# Mutating a nanobody against a bacterial DUF4242 protein

A tyrosine sits on a helix of the target, a bacterial DUF4242 domain-containing protein. Acidic side chains lie along the same helix, and neighbouring β-strands complete the site where a nanobody (VHH) is modelled to bind.

Target sequence: MKTYEFTLIISEVDDKKAEAIYSKCADSSLGKRNSTTYVAFDREAESLEYAIDSAITDLKSVGVQPLHIEIEIPATV

Starting nanobody: QLQLVESGGGLVQAGGSMRLSCAASRNIRYWYVGWHRQAPGKQRELVAKIRRRRINYADSVKGRFTISRDNTKNTVYLQMNSLKVEDTAVYYCAATLRRDDYDYWGQGTQVTVSS

The predicted pose of the binder on its target:
């Protein structure tokens, strides 16, 4: 099992939805960047695909639809 | 939606200890909670923050201050040891569900450290 880091972009959530996300996903952190709401994950899983799939399933189970995934590119090119 | 009440401030001699409490009006176990302080004529600064098992301290208080949380009491504490005159400030409790953007603030409690 490895820990995978990724970010899912979601619509803005109120405090109730934010608490629901955290209750389901102990490995998550909500944030907002340039008016874009995101959930950052540090997910322990057997593969990257399983990590992402399970995070999407968790968000859907609390009524949050992921919009897309972001991968951070290093600042130096 | 969230009310925060600080208590435990007062007057203390340099080298002394004091414990601040931040009582929340509801369950805060998923929340980022931080202690901030503002001395006269200075900008407010983060002193310590806690979420789940992650704790961060300002360099100026590391080794002297300890933040902790009791989720059964909806309360966050700041234990302040080896107090210095420079620690004199109004201390504010703040909380949020989003990282690094505190939405709710207490009224503050005065801490005065005399030499």
């Amino acid at each position: 099992m490895k820990t995978y880091e990724f970010t899912l972009i979601i619509s803005e959530v109120d405090d109730k939805k934010a608490e629901a996300i955290y209750s389901k996903c102990a490995d998550s952190s909500l944030g907002k960047r340039n008016s874009t709401t995101y959930v950052a994950f540090d997910r322990e899983a057997e593969s990257l695909e399983y990590a992402i799939d399970s995070a999407i399933t968790d968000l859907k189970s609390v009524g949050v639809q992921p919009l897309h995934i972001e991968i951070e590119i290093p600042a130096t090119v | 939606q969230l009310q925060l009440v600080e208590s435990g401030g007062g007057l203390v001699q340099a080298g002394g200890s004091m414990r601040l409490s931040c009582a929340a009006s509801r369950n805060i176990r998923y929340w980022y909670v931080g202690w901030h302080r503002q001395a006269p004529g200075k900008q407010r600064e983060l002193v310590a923050k806690i979420r789940r098992r992650r704790i961060n301290y300002a360099d100026s208080v590391k080794g002297r201050f300890t933040i902790s949380r009791d989720n059964t009491k909806n309360t966050v504490y700041l234990q302040m040891n080896s107090l210095k005159v420079e620690d004199t400030a109004v201390y504010y409790c703040a909380a949020t569900l989003r990282r690094d953007d505190y939405d709710y603030w207490g009224q503050g409690t005065q801490v005065t450290v005399s030499s």

Every structure and binding effect here comes from computational prediction, and none is measured. Residues are numbered sequentially along each chain, without an antibody numbering scheme.

At the start, that tyrosine, target Tyr22, meets the binder's Tyr30, Arg51, Arg52 and Leu97. Binder Arg26 and Trp31 engage target Glu19, binder Tyr104 reaches target Asp15, and binder Arg98 and Arg99 contact target Val13 and Leu30, respectively. Each mutant is compared with the reference, meaning the best design so far.

## p.Tyr30Asp

Q: What happens when an aspartate replaces the binder's Tyr30 in CDR1?

A: The modelled interface deteriorates. The tyrosine rests against target Tyr22 and Ser23, whereas the mutant cannot be placed on the target with confidence. A short, charged side chain probably cannot supply the ring's packing surface. The starting design remains the reference.

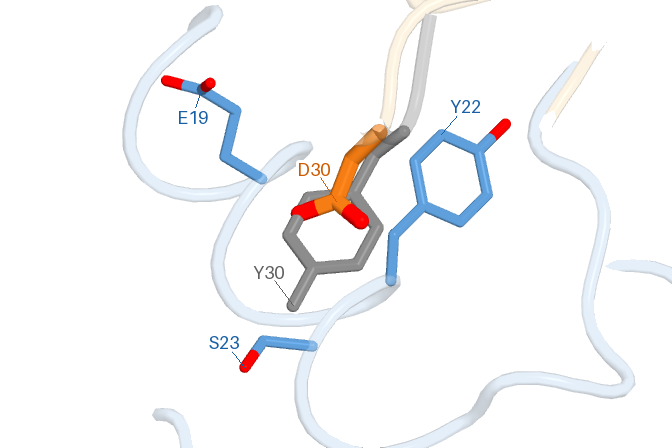
Binder p.Tyr30Asp beside target Glu19, Tyr22 and Ser23, with the old side chain gray, the new one orange and target residues blue. Only one of the repeated predictions is pictured each time, with dashes for its possible hydrogen bonds; the description keeps to bonds found in a majority of the models.

## p.Tyr30Trp and p.Tyr104Lys

Q: What about tryptophan at binder position 30, together with lysine at 104 in CDR3?

A: The pair is predicted to be harmless but brings no gain, so it is not kept. Tryptophan lies against target Tyr22 and Ser23 as tyrosine does, suggesting that another aromatic ring can serve. Lys104 only grazes target Asp15, to which Tyr104 makes a hydrogen bond. Binder Arg51 and Arg52 also lose their hydrogen bonds to the backbone of target Ser28 and Tyr22, and Arg52 its packing against target Ala26.

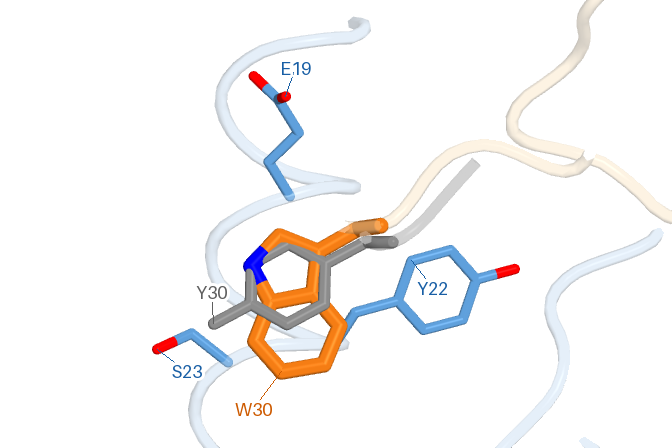
Binder p.Tyr30Trp with target Glu19, Tyr22 and Ser23.

## p.Tyr30Met and p.Leu97Asn

Q: How does the binder fare with methionine at 30 and asparagine at 97 in CDR3?

A: There is a large predicted loss. In the reference, Leu97 nestles among target Asp15, Ala18, Glu19 and Tyr22, and its backbone hydrogen-bonds to that tyrosine. The mutant has no reliable binding position. It gives up both an aromatic ring and a hydrophobic side chain facing the helix, so the blame cannot be divided.

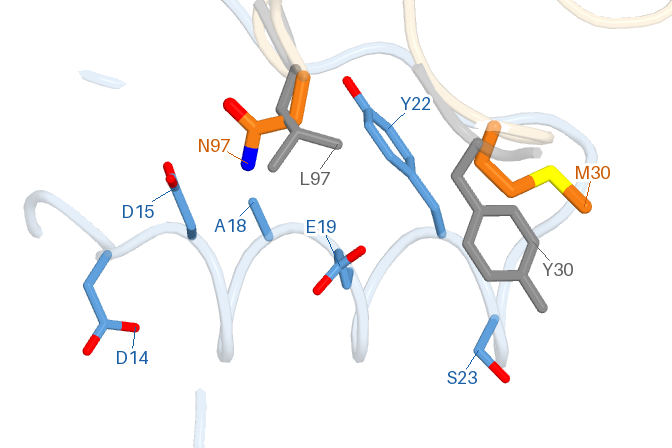
Binder p.Leu97Asn and p.Tyr30Met, laid onto the earlier design's pose, with target Asp15, Ala18, Glu19, Tyr22 and Ser23.

## p.Tyr30Thr

Q: Threonine, like tyrosine, carries a hydroxyl. What does it do at binder position 30?

A: The predicted effect is strongly negative. In place of a ring lying on target Tyr22 and Ser23, there is no dependable arrangement to inspect. A hydroxyl on a small, branched side chain appears to be no substitute for a broad aromatic face.

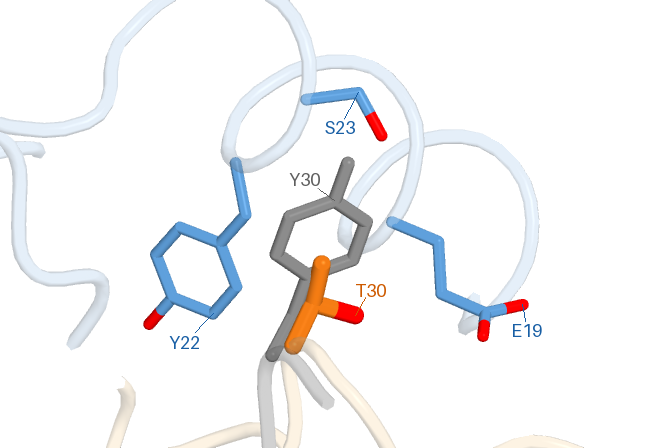
Binder p.Tyr30Thr near target Glu19, Tyr22 and Ser23.

## p.Leu97Ile

Q: What follows if the binder's Leu97 becomes its isomer, isoleucine?

A: This mutation is predicted to be harmful. Leucine's fit against target Asp15, Ala18, Glu19 and Tyr22 gives way to an uncertain placement. Isoleucine is similarly hydrophobic but branches closer to the backbone, which suggests that shape matters on this helix surface.

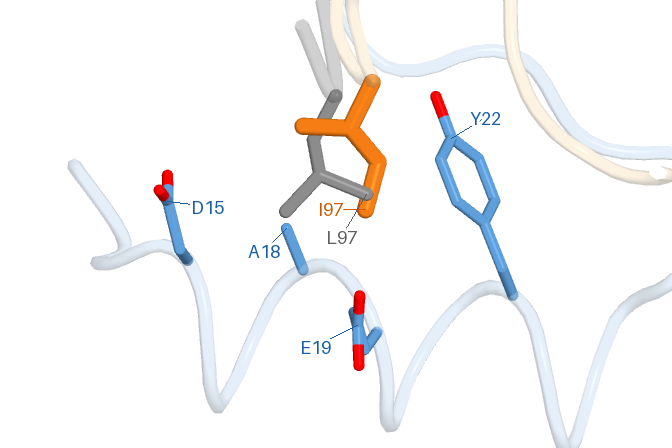
Binder p.Leu97Ile with target Asp15, Ala18, Glu19 and Tyr22.

## p.Tyr30Arg

Q: How does a long, positively charged arginine do in place of the binder's Tyr30?

A: The modelled interface deteriorates sharply. Arginine can stack on aromatic rings and pair with acids, yet no trustworthy complex emerges to replace the tyrosine's contacts with target Tyr22 and Ser23. With both charges and a neutral threonine losing ground here, the missing ring is the likely common cause.

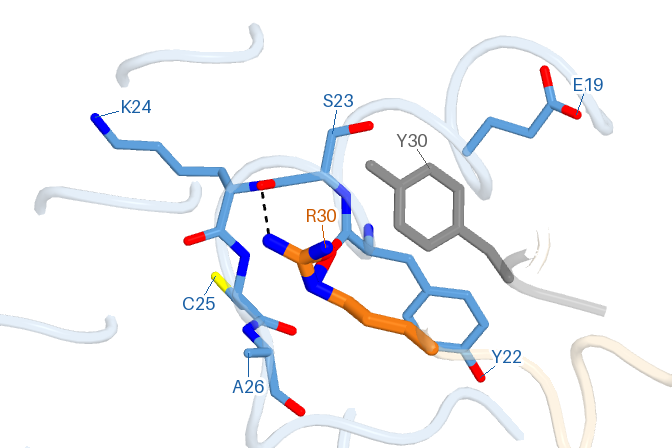
Binder p.Tyr30Arg with target Glu19 and the stretch from Tyr22 to Ala26.

## p.Arg26Asn

Q: Elsewhere in CDR1, what comes of exchanging the binder's Arg26 for asparagine?

A: The result is a predicted loss. Arg26 forms a salt bridge with target Glu19, while the shorter, neutral asparagine holds no lasting contact. Binder Asp103 also ends up near target Asp15, bringing negative charges together. Lost attraction and added repulsion may both contribute.

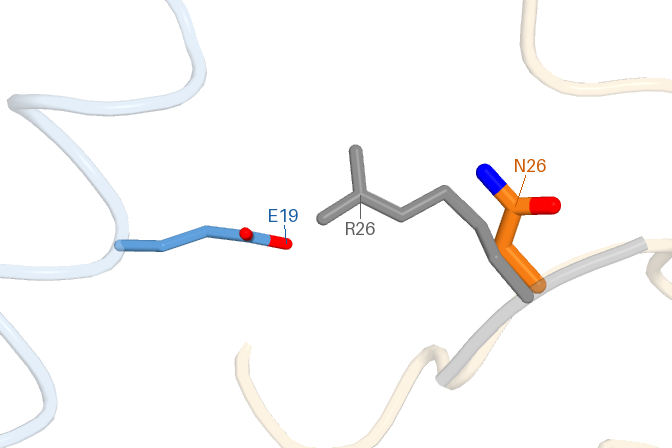
Binder p.Arg26Asn and target Glu19.

## p.Leu97Tyr

Q: Suppose the binder's Leu97 grows into a tyrosine. What then?

A: The change is predicted to be very harmful. The binder no longer settles convincingly on the target, so its new contacts cannot be read. A plausible explanation is that the space leucine occupies between target Asp15, Ala18, Glu19 and Tyr22 does not accommodate a long, rigid ring.

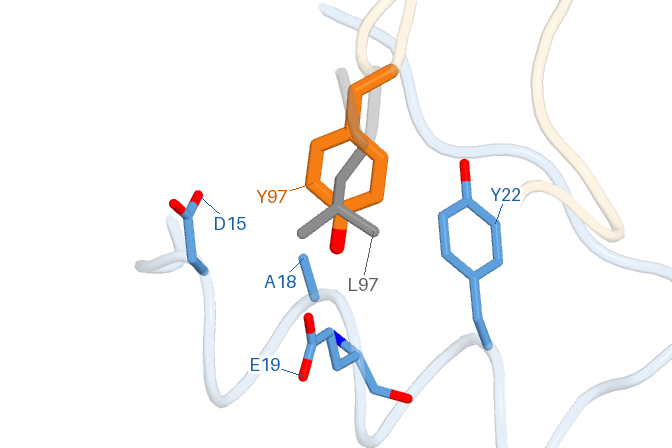
Binder p.Leu97Tyr beside target Asp15, Ala18, Glu19 and Tyr22.

## p.Leu97Val

Q: And if the binder's Leu97 shrinks to valine?

A: A large predicted loss follows. Where leucine sits against the target helix, valine leaves the binder's position in doubt. It branches early like isoleucine and is a carbon smaller, so it may combine an unsuitable shape with too little reach.

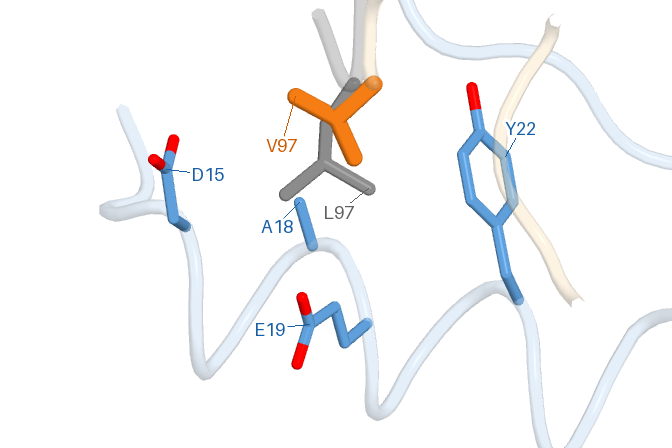
Binder p.Leu97Val near target Asp15, Ala18, Glu19 and Tyr22.

## p.Asn27Arg and p.Leu97Ile

Q: What if isoleucine at binder position 97 comes with an arginine at 27 in CDR1?

A: Their predicted effect is strongly negative. Asn27 only brushes target Glu19, and although an arginine could in principle pair with that acid, the modelled complex is too uncertain to show it. Leucine's fit against the helix is again sacrificed. The loss exceeds that of isoleucine alone, so arginine offers no rescue and may add harm.

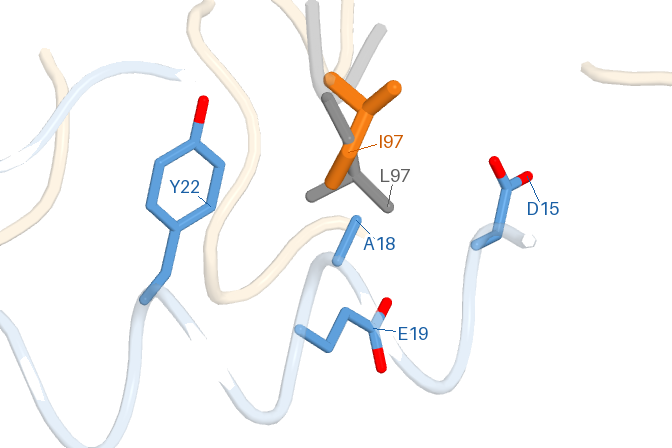
Binder p.Leu97Ile among target Asp15, Ala18, Glu19 and Tyr22.

## p.Arg52Gln

Q: Turning to CDR2, what is the effect of glutamine in place of the binder's Arg52?

A: The predicted effect is neutral, and the reference stays. Arg52 hydrogen-bonds to the backbone of target Tyr22 and Ala26 and leans on the latter. Glutamine keeps no stable contact, and binder Arg51 loses its bond to the backbone of target Ser28. These contacts apparently contribute less than their presence would suggest.

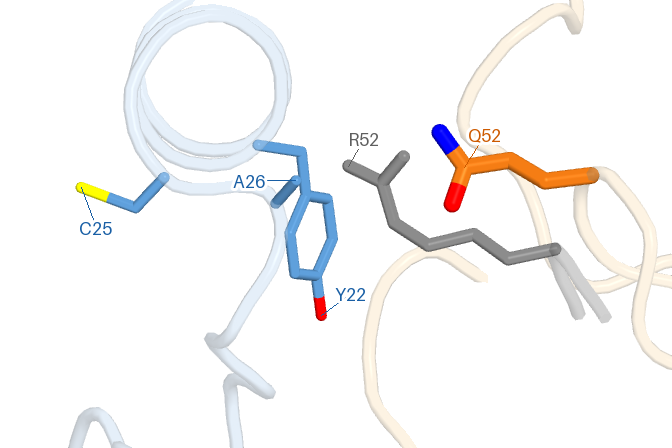
Binder p.Arg52Gln with target Tyr22, Cys25 and Ala26.

## p.Arg26Leu

Q: How does the binder respond to a hydrophobic leucine in place of Arg26?

A: The modelled interface deteriorates greatly. Leucine cannot form the salt bridge to target Glu19, and the mutant finds no convincing position. Taken with the asparagine result, this points to a preference for a long, positive side chain opposite that acid.

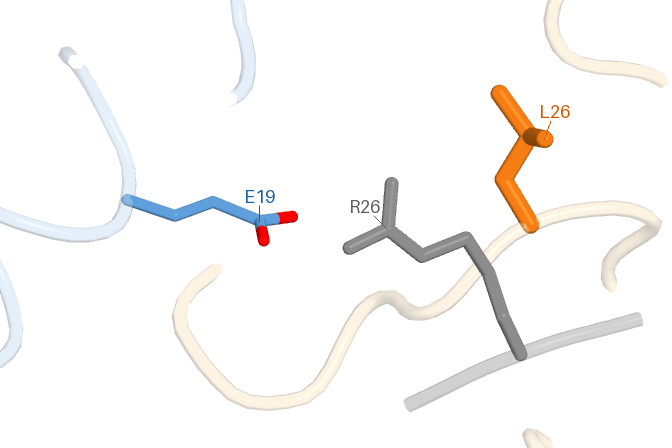
Binder p.Arg26Leu and target Glu19.

## p.Arg98Phe and p.Asp101Glu

Q: What do phenylalanine at 98 and glutamate at 101 do together in the binder's CDR3?

A: The modelled interface improves, and this mutant becomes the reference. Arg98 offers a hydrogen bond to the backbone of target Val13, whereas Phe98 spreads across Val13 and the target's strand residues Leu30, Gly31 and Lys32. Glycine has no side chain, which may leave room for a flat ring among the hydrocarbon parts of its neighbours. Glu101 just reaches target Lys32, where Asp101 has no persistent contact. The ring looks the likelier source of the gain, but this mutant does not separate the two.

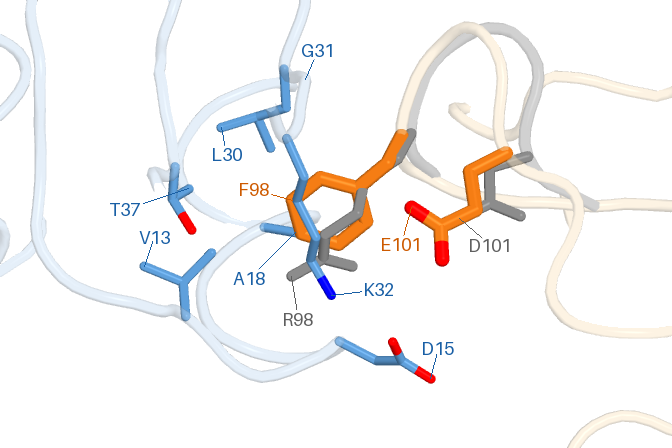
Binder p.Arg98Phe and p.Asp101Glu with target residues including Val13, Leu30, Gly31 and Lys32.

## p.Tyr102Trp

Q: On this new reference, what happens when the binder's Tyr102 in CDR3 becomes tryptophan?

A: There is a predicted gain, and the mutation is carried forward. Neither ring stays in touch with the target, so the contacts do not explain the result. An effect on the loop's shape is possible but unproven.

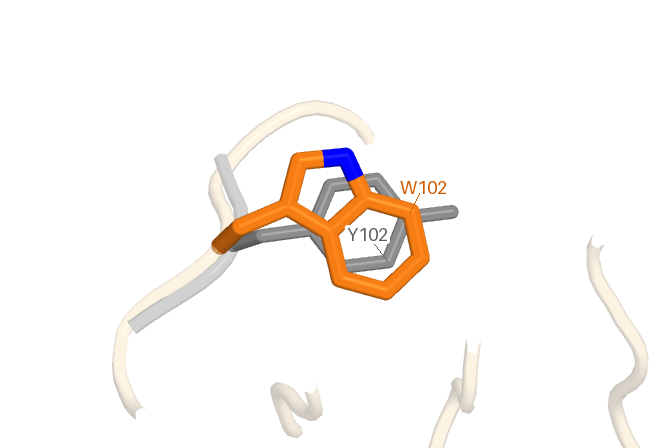
Binder p.Tyr102Trp, with no target residue close enough to be drawn.

## p.Tyr32Phe

Q: What does removing a hydroxyl do, when the binder's Tyr32 in CDR1 becomes phenylalanine?

A: The modelled interface fares about the same. Either ring makes only glancing contact with target Tyr22 and Ser29, so the hydroxyl seems to add little. The reference keeps its tyrosine.

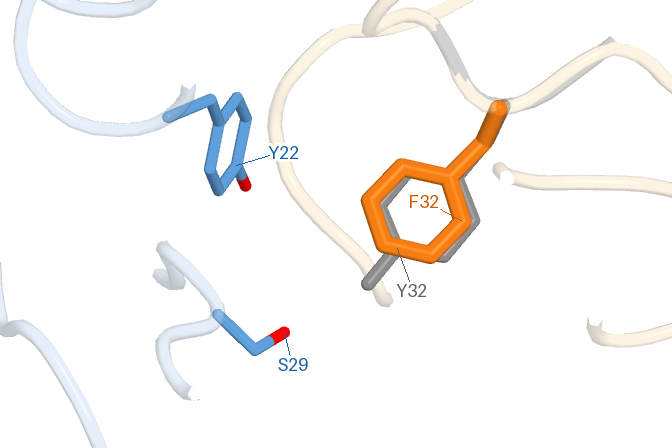
Binder p.Tyr32Phe beside target Tyr22 and Ser29.

## p.Thr96Ser

Q: And removing a methyl group, by turning the binder's Thr96 in CDR3 into serine?

A: This is predicted to be helpful, and Ser96 joins the reference. Neither residue has a sustained contact with the target, and binder Trp31 stops resting against target Asp15. These observations do not account for the gain. Perhaps an unbranched residue lets the adjoining Leu97 and Phe98 settle more easily.

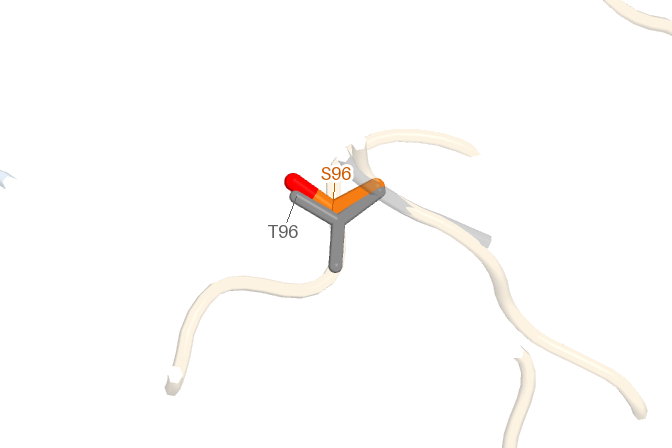
Binder p.Thr96Ser, with no target residue near enough to be shown.

## p.Phe98Gln

Q: What is the outcome when glutamine takes the place of the binder's Phe98?

A: It is a large predicted loss, so phenylalanine stays. The ring covers target Val13, Leu30, Gly31 and Lys32, while glutamine retains only Leu30. This single mutation supports the idea that the patch favors a broad, nonpolar side chain over a flexible, polar one.

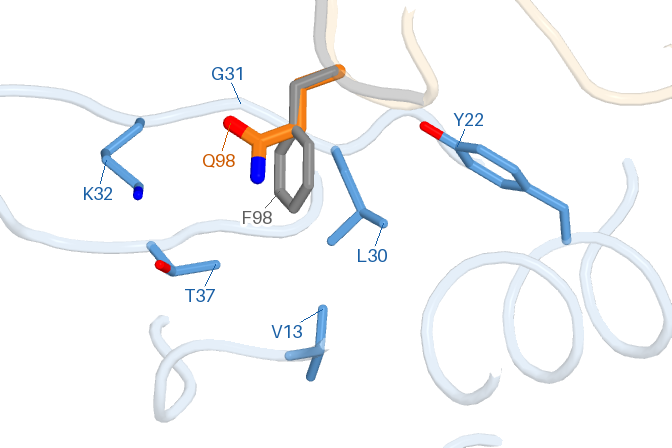
Binder p.Phe98Gln with target Val13, Tyr22, Leu30, Gly31, Lys32 and Thr37.

## p.Trp31Asn

Q: Back in CDR1, how does asparagine compare with the binder's Trp31?

A: The predicted effect is negative, and tryptophan is retained. Its hydrogen bond to target Glu19 disappears, and asparagine, probably too short, finds no regular partner. Binder Arg26 gains a salt bridge with target Asp15, but binder Arg99 loses its packing against target Leu30 and Gly31. The tryptophan may therefore also help to position the binder as a whole.

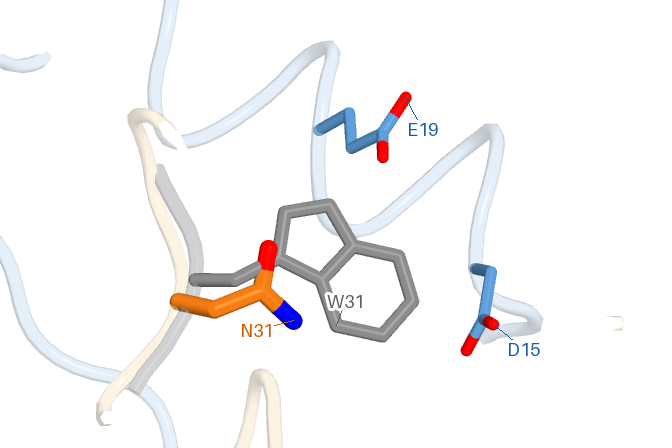
Binder p.Trp31Asn near target Asp15 and Glu19.

## p.Glu101Tyr

Q: What happens if the binder's Glu101 in CDR3 is exchanged for tyrosine?

A: Neither a gain nor a loss is predicted, and glutamate stays. Both side chains merely skim target Lys32, although binder Phe98 loses its contact with target Val13 in the mutant. A negative charge at 101 thus seems dispensable.

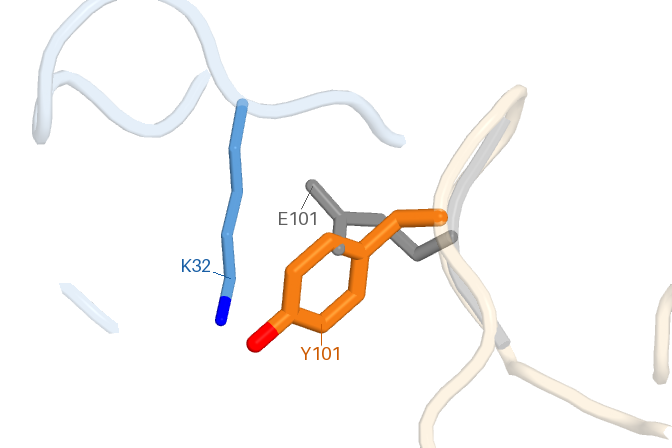
Binder p.Glu101Tyr and target Lys32.

## The resulting design

The best design overall carries p.Thr96Ser, p.Arg98Phe, p.Asp101Glu and p.Tyr102Trp, all in CDR3. It shows a large predicted gain over the start, and its interface is modelled with confidence.

Final nanobody: QLQLVESGGGLVQAGGSMRLSCAASRNIRYWYVGWHRQAPGKQRELVAKIRRRRINYADSVKGRFTISRDNTKNTVYLQMNSLKVEDTAVYYCAASLFRDEWDYWGQGTQVTVSS

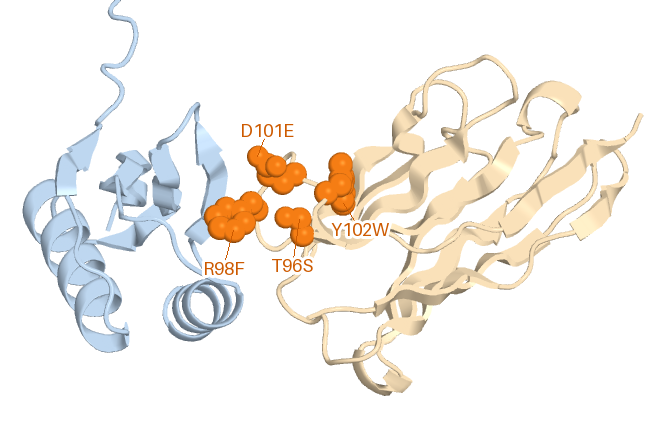
The whole final complex, with the target pale blue, the binder pale orange and the side chains that differ from the start as orange spheres.

## What this target wants from a binder

Along the target helix, the predictions favor an aromatic ring at binder position 30, against target Tyr22 and Ser23, and leucine at binder position 97, among target Asp15, Ala18, Glu19 and Tyr22. They also favor meeting target Glu19 with a salt bridge from binder Arg26 and a hydrogen bond from binder Trp31. On the strand side, they favor phenylalanine at binder position 98, across target Val13, Leu30, Gly31 and Lys32, next to the backbone hydrogen bond between binder Arg99 and target Leu30.

Binder positions 32, 52, 101 and 104 appear more forgiving, though few substitutions are sampled and 104 changes only as part of a pair. The binder's Ser96 and Trp102 are favored without lasting target contacts, so the rest of CDR3 deserves attention too.

The predictions argue against removing the binder's ring at 30, replacing its Arg26 with a neutral residue, shortening its Trp31 or putting a polar side chain at 98. At binder position 97 they disfavor every replacement tried, even relatives of leucine as close as isoleucine and valine.